# Fitting a minibinder to signal peptidase I

The surface this binder covers on signal peptidase I from Bacillales consists of a largely hydrophobic helix face, an exposed strand edge and a neighbouring nonpolar patch.

Target sequence: MHDLTQVMSAVIQRTGKIELPSAGISMYPLIKEGNVSTFLSMQREELKLGDICLFVTDQGALIGHRLYAVKQDGSKELFIFKGDTCYEPDDPVPFTSILGRWSGVRRNNHFQAANHWRSMLLAVLALRVPKWHKVIRWCAVKNERSM

Starting binder, 94 residues: MSEEERERRRLEREGLIFTKEQRKFLKKQFLQLFGDVADDREEKEEIFDRLIEEIQEKGELRLPGELTFQNVGNFLKLADEFAEEVKREREEAR

Computed backbone of the complex, before any changes:
């Protein structure tokens, strides 16, 4: 029996990509509940701050969040992710836990790529505006209640 | 609504059987990622249907509500194990 990280890594490497449906509001408004995100295999050298990645936590959860920082812990790099609407970052993970890099989201019949100006603007806001997460979380919660 | 339809809807709410929308998404994933289980599409779809039936019968995965990263990932883990078995059987039949 293979663990989830091994299976997901093998699946993504075999085809170069995986499509996954989103739940919750953590990456609102870029990625909304029910949208389908595409993650691509990547090399460490391609990964930059502001990228969204699919990774596995040490508890086995699959998460797709934005890269906010990379820190050294001795000889190892640790990657710090956080959801755009979240107040706190996720626990740090090593590169070996990162399965793929987000290339875009499909909303119904429309695809918005990671390099689209709207996606890039939201990345800049998430990284550079300290209270932006509060604004979009308020919007996301209000929108969810109206549903 | 009939008693059969009421029971089916209950099972779907509990996640014990998969809805048509869930199966459509999971089938697309299976065909994209495990297409090497067979040569033609009809056979691949038959293998997918067998996988779904086995998962539901054994209760290996529950899908209450909308699909998430986690439950699609769990499905893919089961699909990978199933696809490896199918491929192994085809190799042994040569």
């Amino acid at each position: 029996m293979h663990d989830l990280t091994q299976v997901m890594s093998a699946v993504i490497q075999r085809t170069g990509k995986i499509e996954l449906p989103s739940a919750g509001i953590s990456m609102y408004p870029l990625i909304k509940e029910g949208n389908v995100s595409t993650f691509l295999s990547m090399q460490r050298e391609e990964l930059k701050l502001g990228d969204i990645c699919l990774f596995v936590t040490d508890q086995g959860a699959l998460i797709g969040h934005r890269l906010y920082a990379v820190k050294q812990d001795g000889s190892k790099e640790l990657f710090i992710f956080k959801g755009d609407t979240c107040y706190e970052p996720d626990d740090p993970v090593p590169f070996t836990s990162i399965l793929g890099r987000w290339s875009g989201v499909r909303r119904n019949n429309h695809f918005q790529a990671a390099n689209h100006w709207r996606s890039m603007l939201l990345a800049v806001l998430a990284l550079r505006v300290p209270k932006w997460h509060k604004v979009i979380r308020w919007c996301a919660v209000k929108n969810e209640r109206s549903m | 609504m009939s008693e059969e339809e009421r029971e089916r809807r209950r099972l779907e709410r509990e996640g014990l059987i998969f809805t048509k929308e869930q199966r459509k998404f999971l089938k697309k994933q299976f065909l994209q990622l495990f297409g090497d289980v067979a040569d033609d599409r009809e056979e691949k779809e038959e293998i997918f249907d067998r996988l779904i039936e086995e998962i539901q019968e054994k209760g290996e995965l529950r899908l209450p509500g909308e699909l998430t990263f986690q439950n699609v990932g769990n499905f893919l883990k089961l699909a990978d194990e199933f696809a490896e078995e199918v491929k192994r059987e085809r190799e042994e039949a040569r």

The binder's second helix lies against target Val11, Arg14 and Thr15 and reaches the strand around Glu19. Its fourth helix runs from target Pro21 and Leu62 towards the target's N-terminus. All structures and outcomes here come from computer prediction, with nothing measured at the bench. Each mutant is compared with the baseline, the best design up to that point.

## 1. Leu67Phe

What happens when Leu67Phe puts an aromatic ring in the binder's loop? The replacement is predicted to weaken binding and is dropped. Leu67 rests against target Pro21. A rigid ring may fit there less easily, but the mutant has no reliable modelled placement, so its contacts cannot tell us.

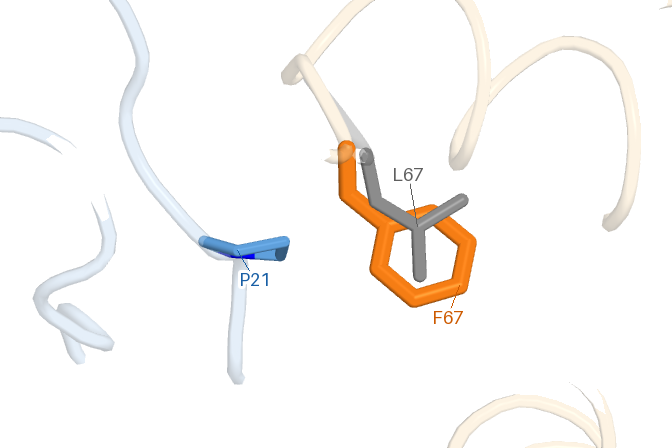
Leu67Phe beside target Pro21, with the old side chain gray, the new one orange and target residues blue. Here and below, any dashes link polar atoms that lie close in one sampled model; the text counts only contacts that most of the models share.

## 2. Lys77Val

How does the fourth helix take Lys77Val? It is expected to help greatly, and this mutant becomes the baseline. Lysine lies against target Met1 and Val7, whereas valine meets Leu4 and Val7. A compact hydrocarbon probably suits these nonpolar neighbours better than a flexible chain whose charge needs water.

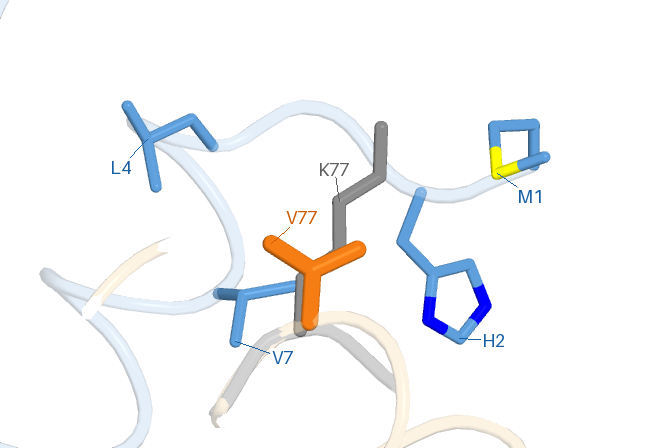
Lys77Val with target Met1, His2, Leu4 and Val7.

## 3. Phe34Tyr + Glu66Arg

What if Phe34Tyr + Glu66Arg adds a hydroxyl and reverses a charge? Together they are predicted to stabilize the complex, and both are kept. Binder Glu66 has no lasting partner, while Arg66 lies against target Glu33 and Gly34 and forms a salt bridge with the glutamate. Binder Phe34 sits on target Val11, but Tyr34 only grazes that helix.

Elsewhere, binder Val77 and Glu84 gain contact with target His2, while binder Leu33 and Leu76 loosen from target Ile18 and Met8, respectively. Neither replacement can be credited alone.

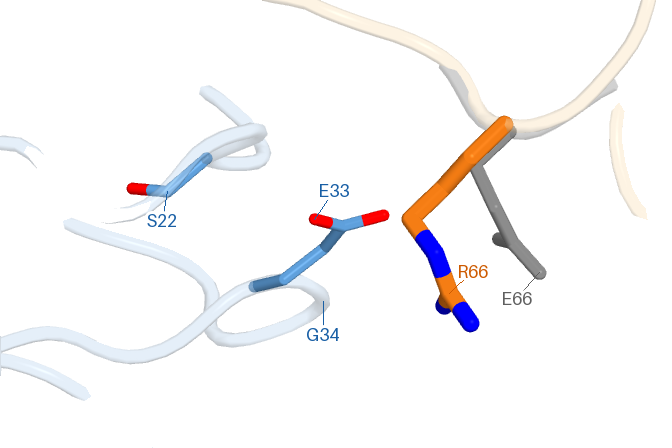
Glu66Arg with target Ser22, Glu33 and Gly34.

## 4. Glu84His

Does Glu84His, farther along the fourth helix, make a difference? Predicted binding stays about the same, and so does the baseline. Glutamate forms a hydrogen bond to target His2, and histidine finds no steady partner. That bond seems to be worth little, perhaps because water competes for it at the interface edge.

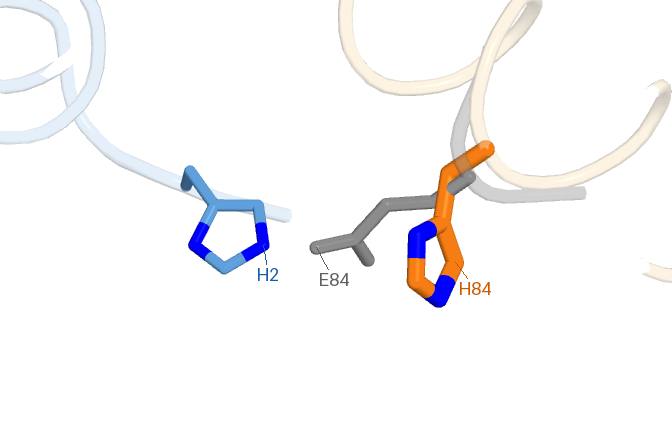
Glu84His beside target His2.

## 5. Arg66Pro

What does Arg66Pro do in the loop? It is expected to have little effect, so arginine stays. The salt bridge to target Glu33 disappears, leaving proline only brushing that residue. This cautions against attributing the gain in mutant 3 to the bridge.

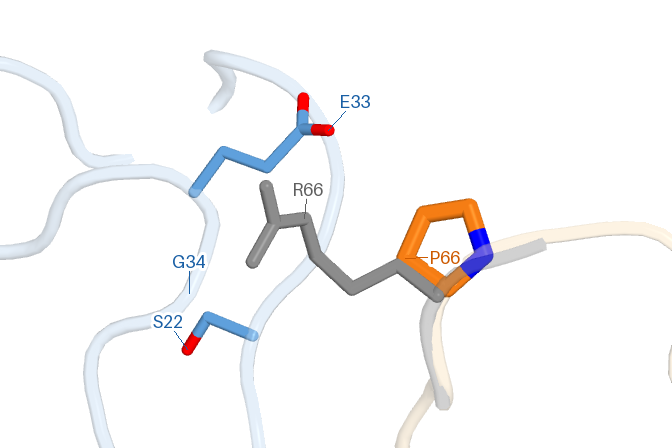
Arg66Pro with target Ser22, Glu33 and Gly34.

## 6. Gln29Asn + Arg66Thr + Gln70Val

Suppose Gln29Asn + Arg66Thr + Gln70Val shortens three side chains: what follows? The set is predicted to destabilize the complex severely and is discarded. In the baseline, binder Gln29 hydrogen-bonds to the backbone of target Glu19, binder Gln70 to that of target Gly60 and Leu62, and binder Arg66 pairs with target Glu33.

Asparagine has less reach, and valine's side chain cannot hydrogen-bond. Since position 66 tolerates proline, the glutamine replacements are the likelier cause, though this mutant cannot be placed on the target with confidence.

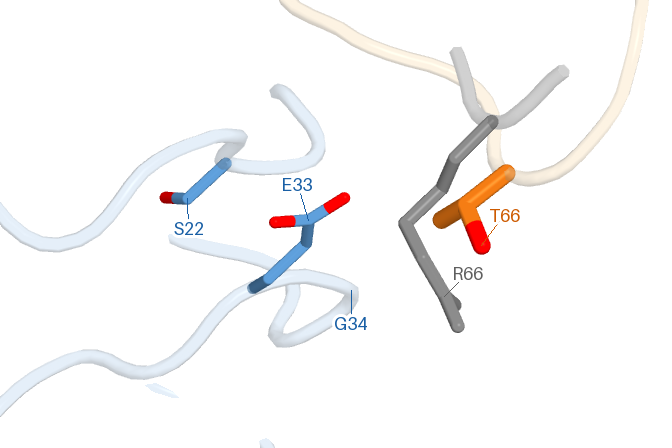
Arg66Thr with target Ser22, Glu33 and Gly34.

## 7. Arg66Lys + Leu76Glu

How does Arg66Lys + Leu76Glu fare? This pair is expected to hurt badly, and neither replacement is kept. Lys66 loses arginine's salt bridge and merely skims target Glu33. Leu76 lightly touches target Val7, Met8 and Ile18, while Glu76 presses against Met8. Removing water from a carboxylate in such nonpolar surroundings is a plausible cost, although it is not tested alone.

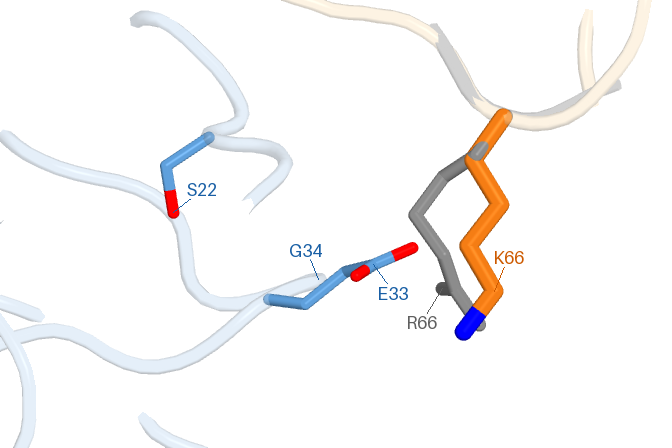
Arg66Lys with target Ser22, Glu33 and Gly34.

## 8. Thr68Ser

What comes of removing one methyl group with Thr68Ser? The replacement is predicted to strengthen binding and joins the baseline. Threonine rests on target Ala23, whereas serine only grazes Pro21 and Ala23, and binder Arg66 now reaches that alanine too. The smaller residue may let the loop settle more comfortably.

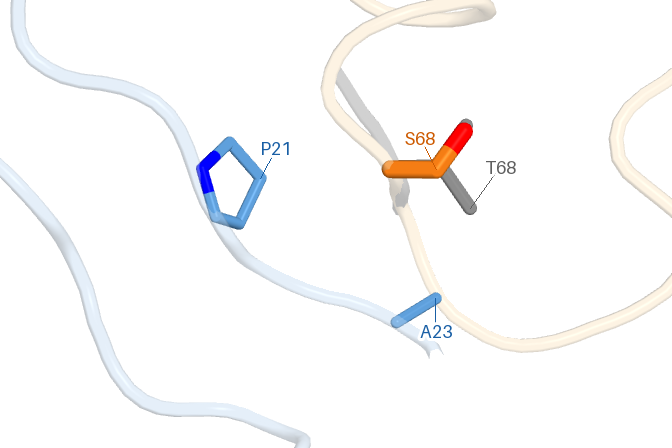
Thr68Ser with target Pro21 and Ala23.

## 9. Glu81Lys + Glu84His

What if Glu81Lys + Glu84His takes two acids off the fourth helix? No clear change in stability is predicted, and the baseline stands. Both glutamates contact target His2, and neither new residue holds a steady contact, although binder Val77 gains one with target Asp3. These acids appear dispensable.

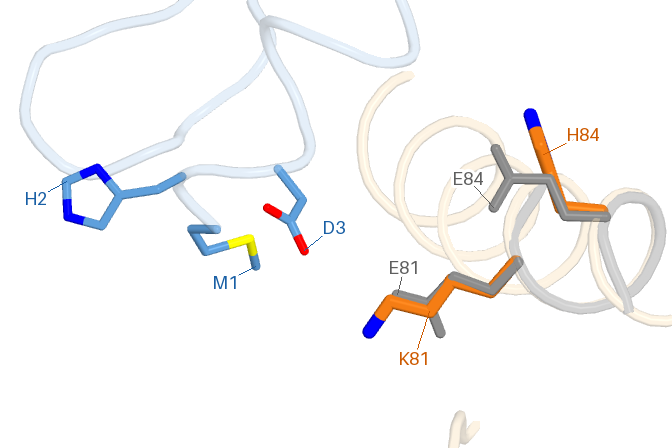
Glu81Lys + Glu84His with target Met1, His2 and Asp3.

## 10. Leu76Thr

How does position 76 respond to Leu76Thr? It is expected neither to help nor to hurt, so leucine remains. Threonine settles against target Met8, where leucine lightly touches Val7, Met8 and Ile18. A small, neutral polar residue is tolerated, suggesting that any trouble from Glu76 comes from its charge or length.

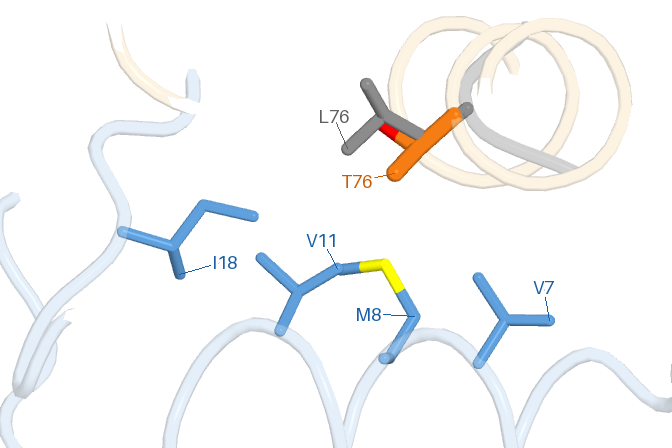
Leu76Thr with target Val7, Met8, Val11 and Ile18.

## 11. Asp80Met

What about Asp80Met, trading a short acid for a long nonpolar chain? The prediction is a destabilized complex, and aspartate is retained. Aspartate lies against target Val7, and methionine touches both Val7 and His2. The contacts do not explain the loss.

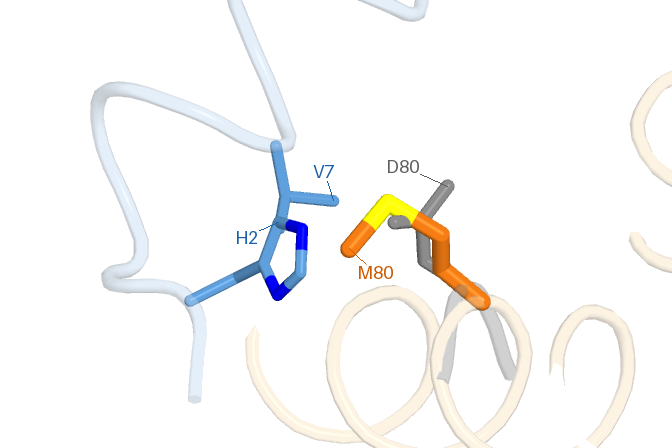
Asp80Met with target His2 and Val7.

## 12. Phe69Val

What happens when Phe69Val removes the ring at the start of the fourth helix? Binding is predicted to be essentially unchanged, and the baseline keeps phenylalanine. The ring contacts target Leu20, Pro21, Ser22, Phe39, Leu54, Leu62, Ile63 and Gly64. Valine packs against only Leu20 and Leu62, and binder Arg66 and Gln70 lose their respective links to target Ala23 and Gly60.

Both residues, however, make the same backbone hydrogen bond with target Pro21. That pairing may matter more than covering the nonpolar patch.

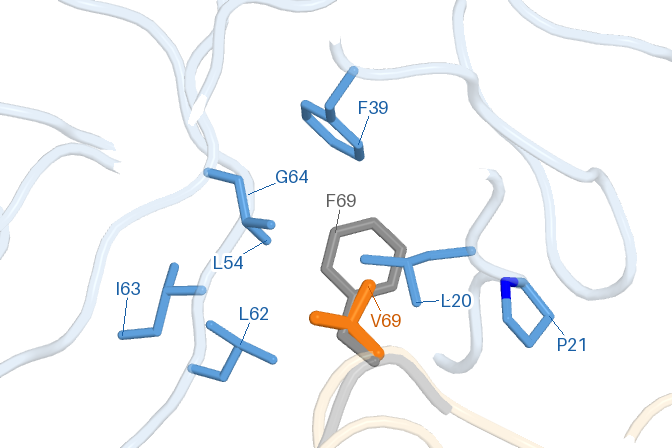
Phe69Val with target Leu20, Pro21, Phe39, Leu54, Leu62, Ile63 and Gly64.

## 13. Asp80Asn

Does Asp80Asn, which keeps the shape but removes the charge, shift anything? Its expected effect is negligible, and it is not adopted. Both side chains rest against target Val7. Taken with the methionine result, this suggests that position 80 prefers a short polar residue, charged or not.

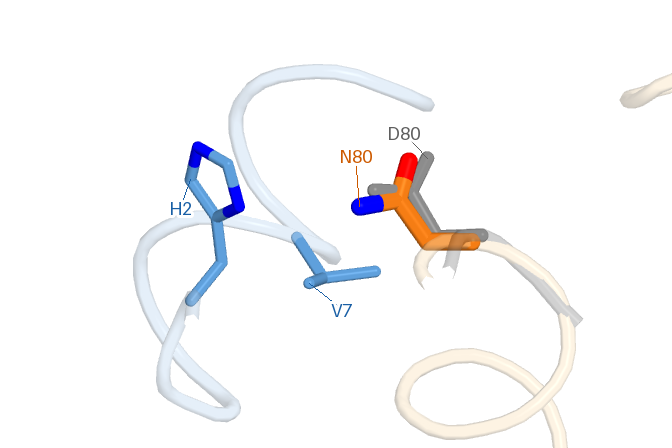
Asp80Asn with target His2 and Val7.

## 14. Leu33Ala + Arg66Pro + Phe69Ala

Where does trimming three large side chains with Leu33Ala + Arg66Pro + Phe69Ala lead? The combination is predicted to strengthen binding and becomes the baseline. Binder Ala33 gives up target Thr15 but keeps its contact with Val11 and its backbone hydrogen bond to Arg14. Pro66 loses the arginine's contacts. Ala69 retains only the packing against target Leu20 and the backbone bond with Pro21.

Meanwhile, binder Lys28 gains a salt bridge to target Glu19, as seen in the starting design. Less bulk may let the binder seat better, but the gain belongs to the three replacements together.

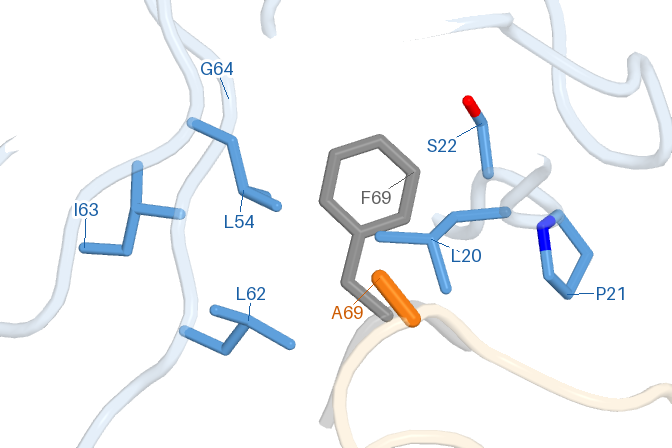
Phe69Ala with target Leu20, Pro21, Ser22, Leu54, Leu62, Ile63 and Gly64.

## 15. Glu84Arg

What does the charge reversal Glu84Arg bring? The complex is predicted to be about as stable as before, so glutamate stays. Arginine only brushes target His2 in place of the hydrogen bond, and binder Val77, Asp80 and Glu81 also lose contacts with that histidine. Again, this edge seems to contribute little.

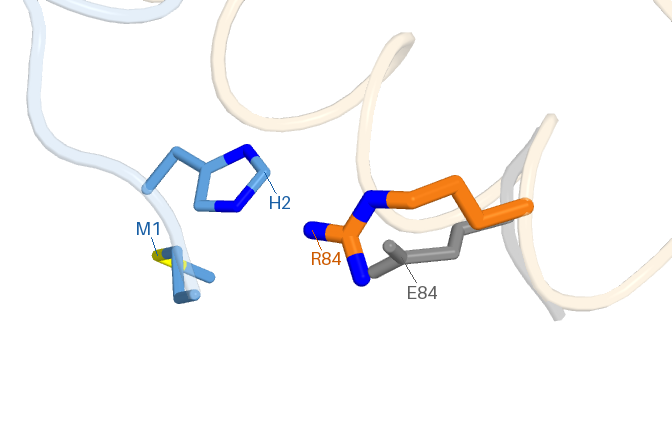
Glu84Arg with target Met1 and His2.

## 16. Gly73Leu

What if Gly73Leu adds a side chain where there is none? It is predicted to weaken binding sharply and is dropped. Glycine sits just within reach of target Leu4, Met8 and Leu62, while leucine packs against Met8, Leu20 and Leu62.

However, binder Gln29, Ala69 and Gln70 lose their hydrogen bonds to the target backbone at Glu19, Pro21 and Gly60, respectively, with Gln29 switching to the glutamate's side chain. The leucine probably acts as a wedge that prevents close approach.

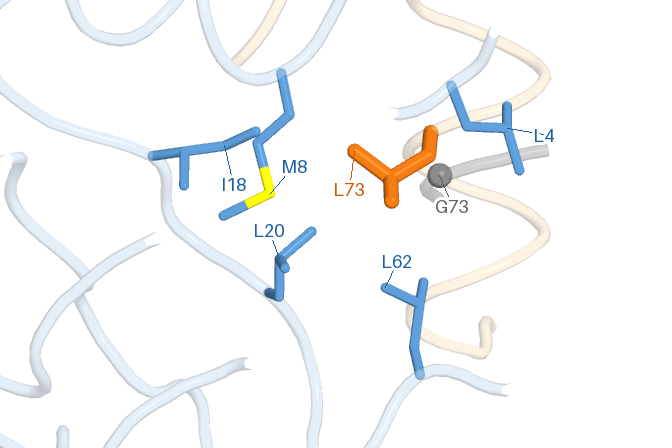
Gly73Leu with target Leu4, Met8, Ile18, Leu20 and Leu62.

## 17. Tyr34Met + Ala69Ile

How do the two nonpolar replacements of Tyr34Met + Ala69Ile turn out? They are expected to hurt, and the baseline holds. Binder Tyr34 now rests on target Val11, a contact methionine does not keep. Ile69 preserves the backbone bond and reaches beyond target Leu20 to Phe39, Leu54 and Leu62, but among other shifts, binder Gln70 loses its bond to target Gly60. Either the missing ring or the added bulk could be responsible.

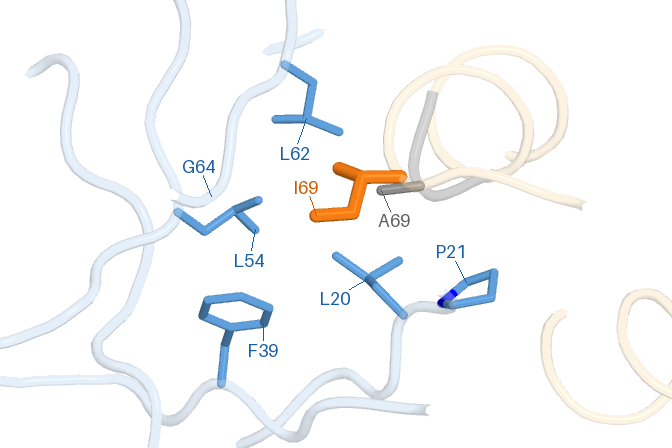
Ala69Ile with target Leu20, Pro21, Phe39, Leu54, Leu62 and Gly64.

## What this target wants from a binder

The best design overall is mutant 14, which carries Leu33Ala + Phe34Tyr + Glu66Pro + Thr68Ser + Phe69Ala + Lys77Val and is predicted to bind far more strongly than the start.

Its sequence: MSEEERERRRLEREGLIFTKEQRKFLKKQFLQAYGDVADDREEKEEIFDRLIEEIQEKGELRLPGPLSAQNVGNFLVLADEFAEEVKREREEAR

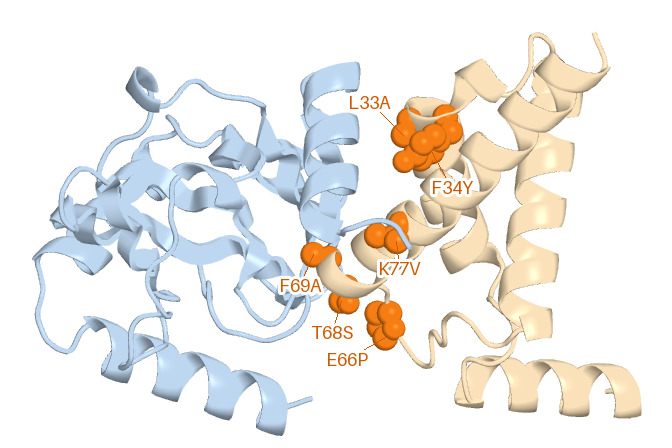
The whole final complex, with the target pale blue, the binder pale orange and side chains that differ from the start as orange spheres.

The predictions favor a binder that sits close enough to hydrogen-bond with the target's backbone, through glutamines at binder positions 29 and 70 and the main chain at 69. They favor small residues nearby: glycine at 73, serine at 68 and, at least in combination, alanine at 69. A large ring at 69 appears unnecessary.

Nonpolar contacts surround these bonds. Binder Phe25 and Val72 cover target Pro21, while binder Ala33, Tyr34, Leu76 and Val77 line the target helix, with the clearest support for a compact hydrophobic residue at 77. Binder Lys28 pairs with target Glu19, though its contribution is untested. Binder position 80 does best with a short polar side chain, and 66, 81 and 84 can lose their contacts at little predicted cost.

The predictions disfavor bulk at binder position 73, phenylalanine at 67 and methionine at 80. Less certainly, since the evidence comes from combined replacements, they also argue against an acid at 76 and against shortening the two glutamines. On this surface, preserving the backbone hydrogen bonds appears to count for more than adding side-chain contact.